# Variants of an antibody Fv against dihydrofolate reductase

The starting design was an antibody Fv, modelled against strands near the C-terminus of dihydrofolate reductase, with its loops also reaching a short helix and an acidic tail. All the structures and binding effects here were computational predictions, and none was measured experimentally.

The target sequence: MVELVSVAAVADNGVIGDDGELPWPSIPEDKRQYRDRTADHPVILGRTTFESMLDDLPGSAQIVLSRSVDSVEVDSARVAADVDEAVAIAESLDADTAYVIGGGAIYELFQPHVDRMALSRVHGEYEGDTTYPDWDEADWELIESTEYDRFTLEEWVRVDGEDDAEDADDPDDLTGAS

The starting design: VH: QVQLQESGPGLVKPSETLSLTCTVSGFPVNKRSRHWVRQAPGKGLEWLGVINGNGGTHYNTPFTSRLTISVDTSKNQFSLKLSSVTAADTAVYYCARSRAGAFDHWGQGTLVTVSS VL: EIVLTQSPDFQSVTPKEKVTITCRASQSVGSFLHWYQQKPDQSPKLLIKHATTLESGIPSRFSGSGSGTDFTLTINSLEAEDAATYYCQQSKRFPFTFGQGTKLEIK

Predicted starting complex, target first:
Amino acid sequence: MVELVSVAAVADNGVIGDDGELPWPSIPEDKRQYRDRTADHPVILGRTTFESMLDDLPGSAQIVLSRSVDSVEVDSARVAADVDEAVAIAESLDADTAYVIGGGAIYELFQPHVDRMALSRVHGEYEGDTTYPDWDEADWELIESTEYDRFTLEEWVRVDGEDDAEDADDPDDLTGAS
Amino acid sequence: QVQLQESGPGLVKPSETLSLTCTVSGFPVNKRSRHWVRQAPGKGLEWLGVINGNGGTHYNTPFTSRLTISVDTSKNQFSLKLSSVTAADTAVYYCARSRAGAFDHWGQGTLVTVSS
Amino acid sequence: EIVLTQSPDFQSVTPKEKVTITCRASQSVGSFLHWYQQKPDQSPKLLIKHATTLESGIPSRFSGSGSGTDFTLTINSLEAEDAATYYCQQSKRFPFTFGQGTKLEIK
């Protein structure tokens, strides 16, 4: 099973973009973190985001979400029409992890399916036309936080419901011996 | 039944290291975030730090130089070491599990007294 | 660091009365705010998680409300067993922090 991880830079007011661009001045430490994180893994992104990155594509492969085109002119790229197709492509590449890198519509589409979020909380509020999707606090737990000069890098994991049941911890977990 | 139980010496000399172990039963120690919380006599609760399922740690600011939290998955235990203790470190120490940030399971607590 | 300030620090109350305890955060915590009850010589016990959700096994006379910076724990008909100290706690940002506590005693 492929682990899905959203990677996003988000201002204090939830903004992630303005008119197709980041609303804040470049943050080199965040770009480096993002590139290092994705370097050996497939990335999942929208067509507009893909086209903006053609000069320096992230990840080992690009899974481009589009219903309007069937293919793109890049050898490392694949087109998927939906979440299920994107996951199937990641599995065909033998990936353990695939990173969802936006834009806003793609973050929203994948939000119910991602297992983790790596959020760069860009300090301050910015004007913009695109926001990161809402998420239910009961479903997520903060597990990592690293302070940088212009942002805080946070790792959030989805909390599944079944591990809170006392029966989920019962002796049947010892059946690995049989 | 998820259970947590603190163990360790109840008396520690000043300048020495306070060392506690939390034994977890009914649930894998490395599946959820595990915390240490303390409470000085007659005072409120103070969060010390966390070790998450992936082994990452975060410590409350006053403790970043003195506190180590670690996990031993083979014994289903996690531990606290607090170095260079003073009388101000006298407290009941609790281990706890969090789920989505809420502490849903707590140990019984163990009193540690720092005294010559 | 997010500071949580509870009010009141102490309240002496009569059984069957409604009790309200507040928690104010120094910056928004969204709904990452939780309430605990601690009886003398006992461990804390989770009452309310994520501002409003009652923990399993907790009596329905307990309720929570609020979001952002202002939160309330309500006990709608106090029982003698509710004499305890109550704490709020946030999990929006590290370090996790607790309020200073509110002690309830029975008149």

Numbering runs sequentially along each chain, and antibody residues are marked heavy-chain or light-chain. At the centre of the site, heavy-chain Ser33, Ser98 and the backbone of Ala100 hydrogen-bonded to target Glu141, while heavy-chain Asn52 held the backbone of target Ile143. Heavy-chain Arg32, Arg97 and Arg99 paired with aspartates in the tail. Light-chain Phe32 lay against target Trp135, Glu137 and Trp156, and light-chain Phe94 ran along target Leu142 to Ser145. Each step began from the best design so far and was compared with it.

1. Introducing asparagine in place of heavy-chain Ser33 raised the predicted affinity. Asparagine kept serine's hydrogen bond to target Glu141, packed against that residue and reached the backbone of target Leu142. The backbone of heavy-chain Gly101 also bonded to Glu141, while the salt bridges and a like-charge encounter with target Asp164 disappeared. The fuller grip on the strand probably explained the gain, and the substitution was carried forward.

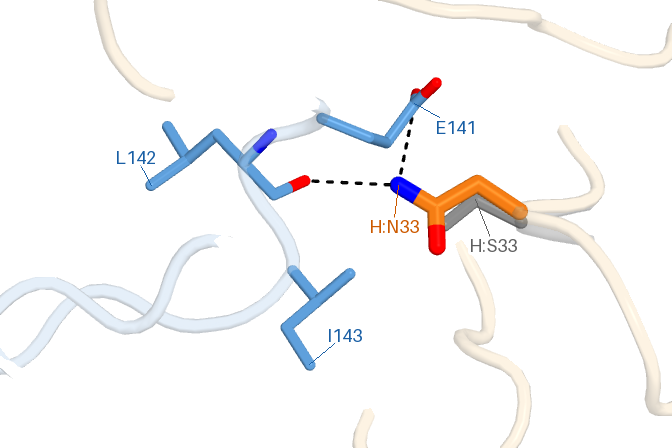
Asparagine (orange) in place of heavy-chain Ser33 (gray), with target Glu141, Leu142 and Ile143 in blue. Dashes in these pictures mark polar contacts in a single prediction; the description keeps to bonds found in a majority of the models.

2. When given glutamate in place of heavy-chain Arg32, the antibody was predicted to bind far less strongly. Arginine had hydrogen-bonded to the backbone of target Asp160, and the variant could not be placed reliably. A negative charge facing the acidic tail was a likely cause, and arginine stayed.

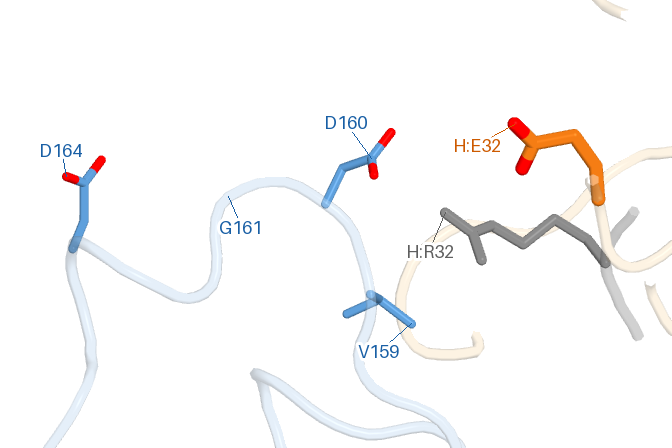
Glutamate in place of heavy-chain Arg32, with target Val159, Asp160, Gly161 and Asp164.

3. Computed binding strength with tyrosine in place of light-chain Phe32 was far lower than for the best design so far. Phenylalanine had nestled against target Trp135, Glu137 and Trp156. No dependable arrangement emerged for the variant, so we could only infer that this patch had no room or partner for an added hydroxyl. Phenylalanine was retained.

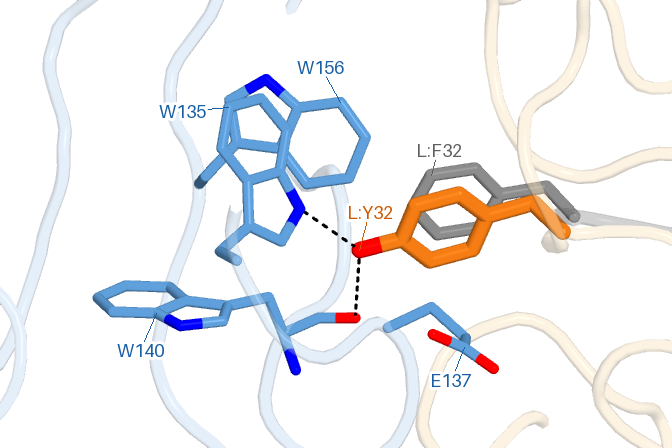
Tyrosine in place of light-chain Phe32, with target Trp135, Glu137, Trp140 and Trp156.

4. With serine in place of heavy-chain Ala100, the modelled antibody appeared to bind much less tightly. Serine preserved alanine's packing against target Ala138 and its backbone bond to target Glu141, and even added a hydrogen bond to the Ala138 backbone. However, heavy-chain Gly101 lost its bond to Glu141. That loss, or the cost of burying a polar group, may have outweighed the new bond, and alanine stayed.

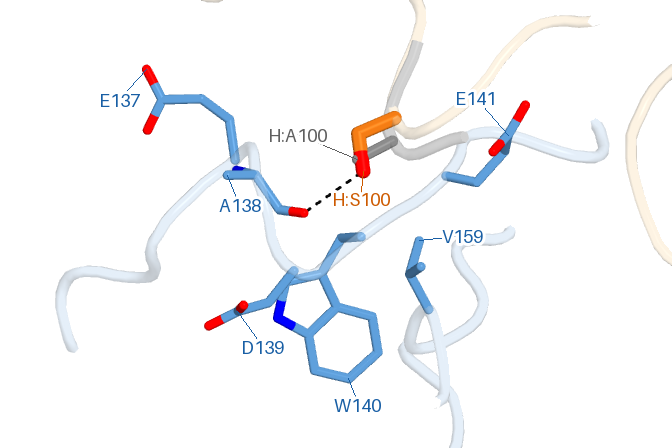
Serine in place of heavy-chain Ala100, with target Glu137 to Glu141 and Val159.

5. For predicted binding, tyrosine in place of light-chain Ser31 was strongly detrimental. Serine had bonded to target Glu137 through its own backbone, which tyrosine could in principle also do. The variant's position on the target was uncertain, and the contacts did not explain the loss. The substitution was dropped.

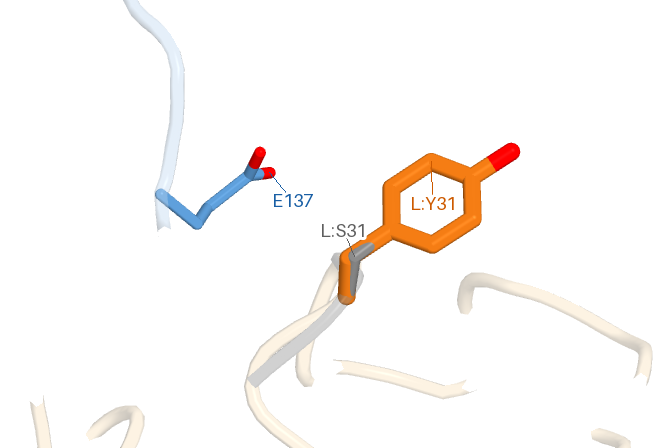
Tyrosine in place of light-chain Ser31, overlaid on the earlier design's pose, with target Glu137.

6. Introducing arginine in place of heavy-chain Asn52 together with asparagine in place of heavy-chain Arg97 sharply lowered the predicted affinity. Asn52 had packed against target Ile143 and bonded to its backbone, whereas Arg97 had no consistent target contact at this stage. The variant found no convincing fit. Disruption at the strand was plausible, but the substitutions could not be judged separately, and neither was kept.

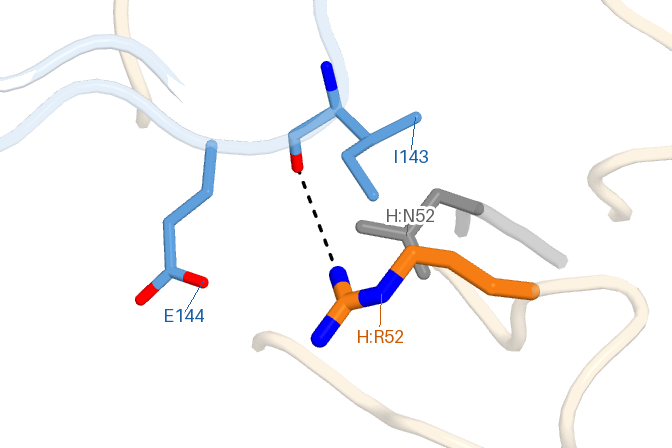
Arginine in place of heavy-chain Asn52, with target Ile143 and Glu144.

7. When given isoleucine in place of heavy-chain Arg99 and arginine in place of light-chain Lys92, the antibody was predicted to bind more strongly. Isoleucine rested on target Val159, as its predecessor had. The lysine had only grazed target Leu142 and Trp156, while the new arginine formed a salt bridge with target Glu154, despite lying near the positive target Arg121. Elsewhere, heavy-chain Arg97 paired with target Asp167, and heavy-chain Arg32 released target Asp160. Either substitution could have supplied the gain, and both were carried forward.

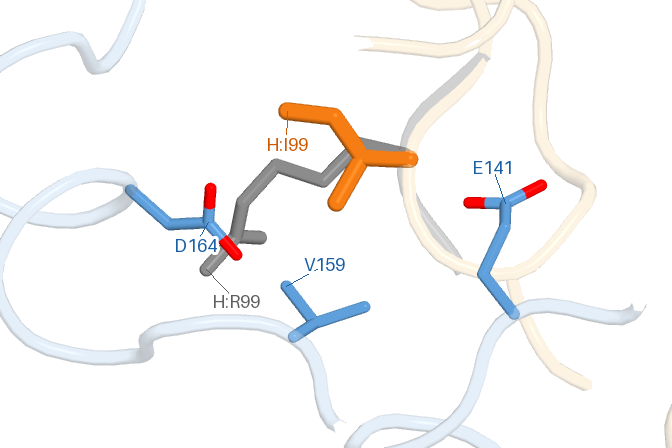
Isoleucine in place of heavy-chain Arg99, with the old binder overlaid on the new pose beside target Glu141, Val159 and Asp164.

8. Computed binding strength with tyrosine in place of heavy-chain Asn54 was higher than for the best design so far. Asparagine had scarcely reached target Ile143, but tyrosine packed against it, suggesting that a larger side chain helped. Heavy-chain Arg32 regained its bond to target Asp160, while heavy-chain Asn33 lost its bond to target Glu141 and heavy-chain Arg97 its bridge to target Asp167. Tyrosine was kept.

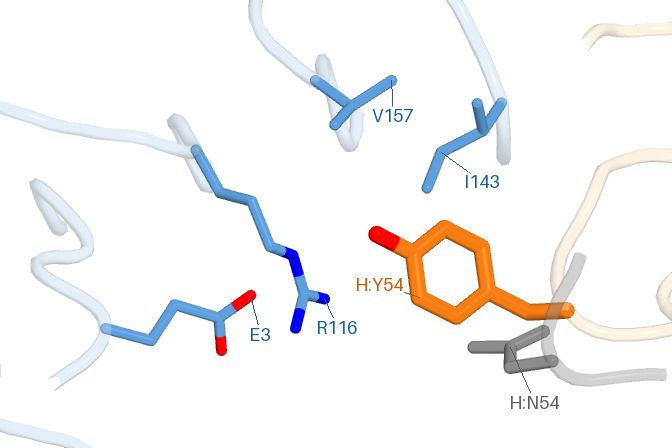
Tyrosine in place of heavy-chain Asn54, with target Glu3, Arg116, Ile143 and Val157.

9. With arginine in place of heavy-chain Tyr54, the modelled antibody appeared to bind about as tightly. Arginine gave up the packing against target Ile143 and approached the like-charged target Arg116. Those contacts did not explain the tolerance, though perhaps size mattered more here than a ring. Tyrosine remained.

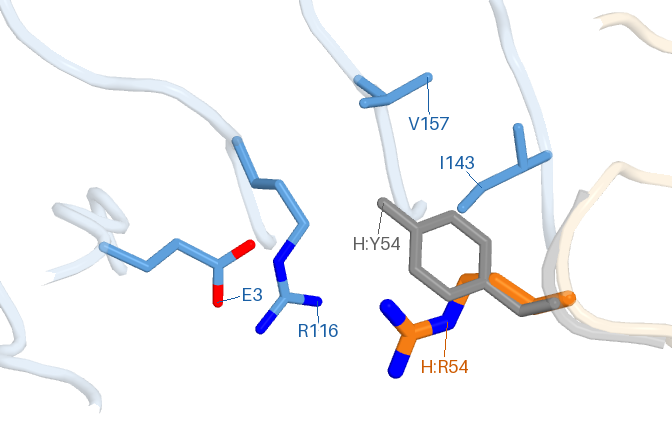
Arginine in place of heavy-chain Tyr54, with target Glu3, Arg116, Ile143 and Val157.

10. For predicted binding, phenylalanine in place of heavy-chain Tyr54 was roughly neutral. The antibody shifted on the target, but the ring still lay against target Ile143. The hydroxyl therefore seemed dispensable, although with nothing gained, tyrosine stayed.

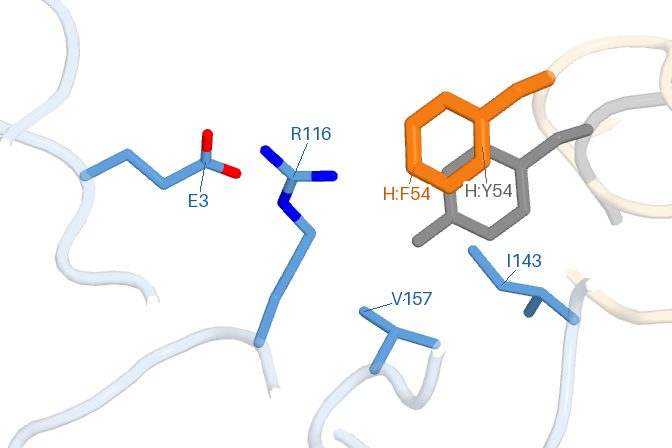
Phenylalanine in place of heavy-chain Tyr54, with target Glu3, Arg116, Ile143 and Val157.

11. Introducing aspartate in place of heavy-chain Asn52 greatly lowered the predicted affinity. Besides its packing and backbone bond at target Ile143, asparagine by now hydrogen-bonded to target Glu144. The variant had no trustworthy placement. Although similar in shape, aspartate lacked the amide's hydrogen-bond donor and probably repelled Glu144. It was set aside.

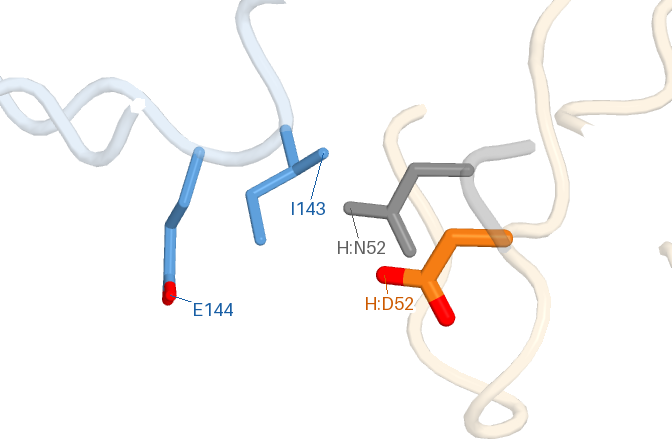
Aspartate in place of heavy-chain Asn52, with target Ile143 and Glu144.

12. When given asparagine in place of heavy-chain His58, the antibody was predicted to bind about as strongly. Histidine by then only brushed target Glu144 and Ser145, whereas asparagine bonded to the backbone of target Ile143. The new bond may merely have repaid the cost of displacing water, and histidine was retained.

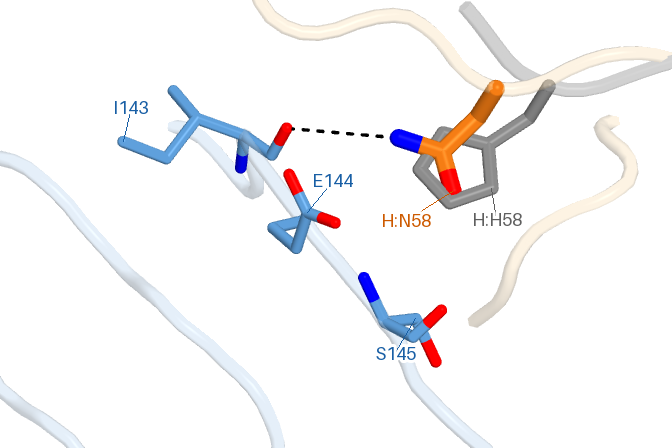
Asparagine in place of heavy-chain His58, with target Ile143, Glu144 and Ser145.

13. Computed binding strength with histidine in place of heavy-chain Asn52 was far lower than for the best design so far. Histidine still touched target Ile143 but lost the hydrogen bonds to its backbone and to target Glu144. The antibody moved, and heavy-chain Asn33 traded its bond to the target Leu142 backbone for one to target Glu141. Together with the aspartate result, this suggested a need for asparagine's particular hydrogen bonds, and asparagine stayed.

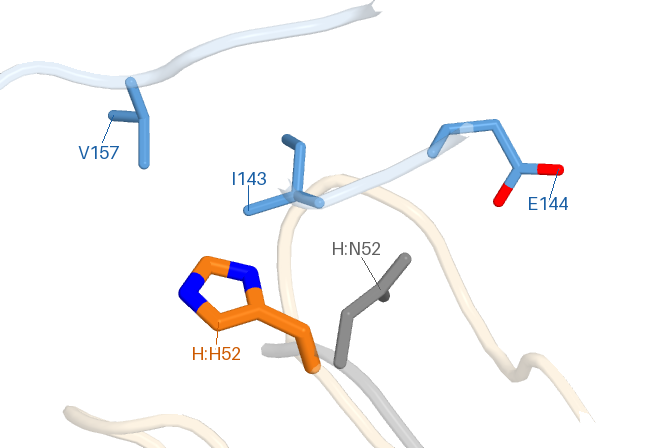
Histidine in place of heavy-chain Asn52, with target Ile143, Glu144 and Val157.

14. With glutamate in place of heavy-chain Arg32, now in the updated design, the modelled antibody again appeared to bind much less tightly. Arginine had both bonded to the target Asp160 backbone and formed a salt bridge with target Asp164. The variant's binding arrangement was unresolved, with charge repulsion again the likely reason. Arginine remained.

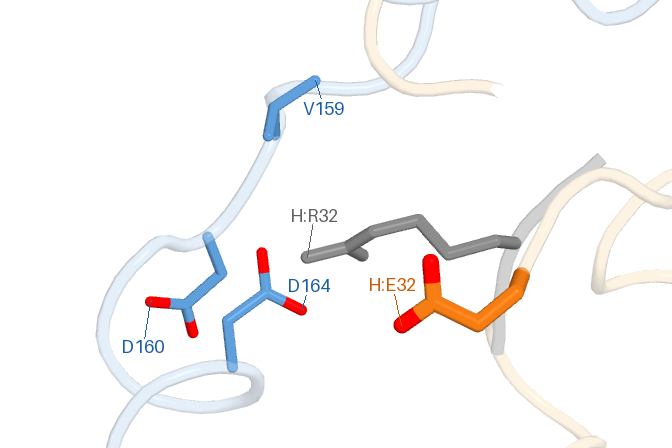
Glutamate in place of heavy-chain Arg32, overlaid on the earlier design's pose, with target Val159, Asp160 and Asp164.

15. For predicted binding, isoleucine in place of heavy-chain Gly53 was beneficial. Glycine had made no lasting contact, while isoleucine settled against target Ile143 and Val157. Its branched side chain presumably shielded this hydrophobic patch from water, and it was carried forward.

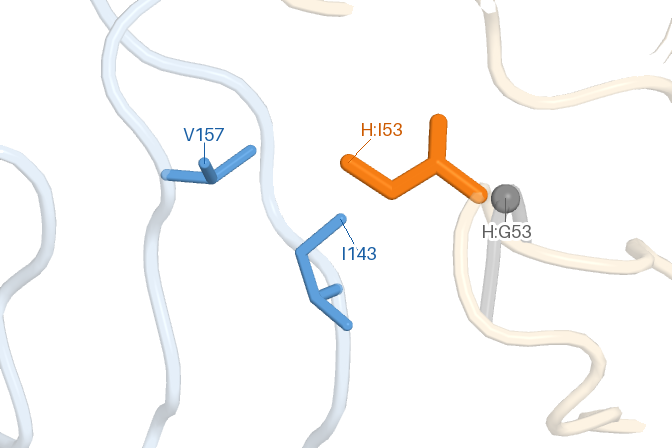
Isoleucine in place of heavy-chain Gly53, with target Ile143 and Val157.

16. Introducing leucine in place of both heavy-chain Arg32 and heavy-chain Arg97 sharply lowered the predicted affinity. Each arginine had formed a salt bridge with target Asp164, and Arg32 had also held the backbone of target Asp160. The variant could not be positioned with confidence. Leucine's inability to make these polar contacts probably mattered, though neither substitution's share was isolated. Both arginines stayed.

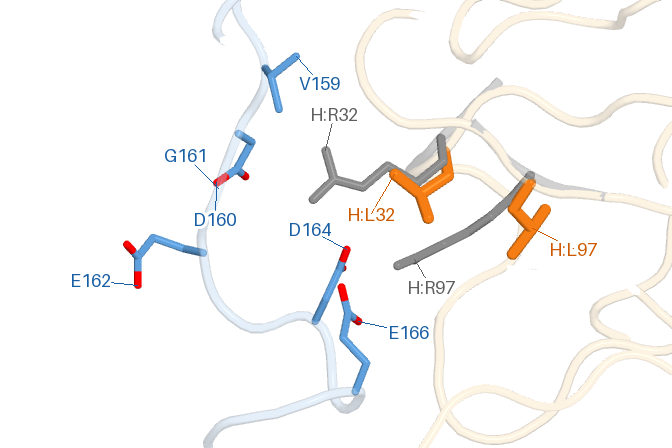
Leucines in place of heavy-chain Arg32 and Arg97, overlaid on the earlier design's pose, with target Val159 to Glu162, Asp164 and Glu166.

The best design overall came from step 15 and was predicted to bind far better than the start, with a confidently modelled interface. It carried heavy-chain Asn33, Ile53, Tyr54 and Ile99, together with light-chain Arg92.

The final design: VH: QVQLQESGPGLVKPSETLSLTCTVSGFPVNKRNRHWVRQAPGKGLEWLGVINIYGGTHYNTPFTSRLTISVDTSKNQFSLKLSSVTAADTAVYYCARSIAGAFDHWGQGTLVTVSS VL: EIVLTQSPDFQSVTPKEKVTITCRASQSVGSFLHWYQQKPDQSPKLLIKHATTLESGIPSRFSGSGSGTDFTLTINSLEAEDAATYYCQQSRRFPFTFGQGTKLEIK

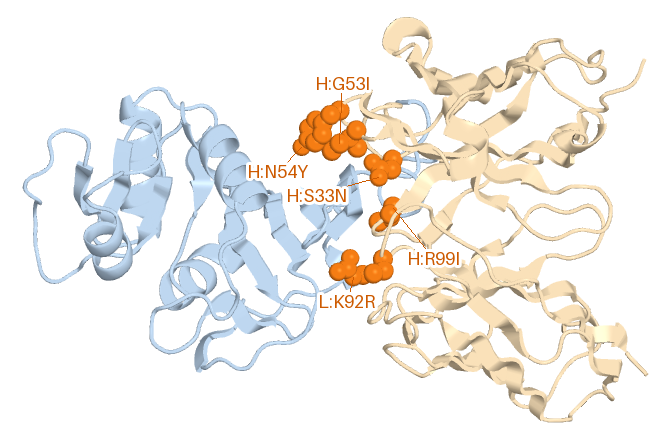
The final complex, with the target in pale blue, the antibody in pale orange and the side chains that differ from the start as orange spheres.

So what did this target want from a binder? Along the strand from target Glu141 to Glu144, the predictions favored neutral hydrogen-bonding side chains, namely asparagine at heavy-chain positions 33 and 52, supported by heavy-chain Ser98 and the backbone of Ala100 and Gly101. Beside target Ile143 and Val157, they favored a hydrophobic side chain at heavy-chain position 53 and a large one at 54, where tyrosine, phenylalanine and arginine fared alike. Light-chain Phe32 and Phe94 supplied aromatic packing, though the latter was never varied.

Facing the acidic tail, the predictions favored positive charge, most clearly at heavy-chain Arg32 and possibly at heavy-chain Arg97. Heavy-chain Ile99 and light-chain Arg92, the latter bridging to target Glu154, were favored as a pair. The substitutions to avoid were acids at heavy-chain positions 32 and 52, histidine at heavy-chain 52, tyrosine at light-chain 31, an added hydroxyl on light-chain Phe32 or heavy-chain Ala100, and leucines replacing both tail-facing arginines.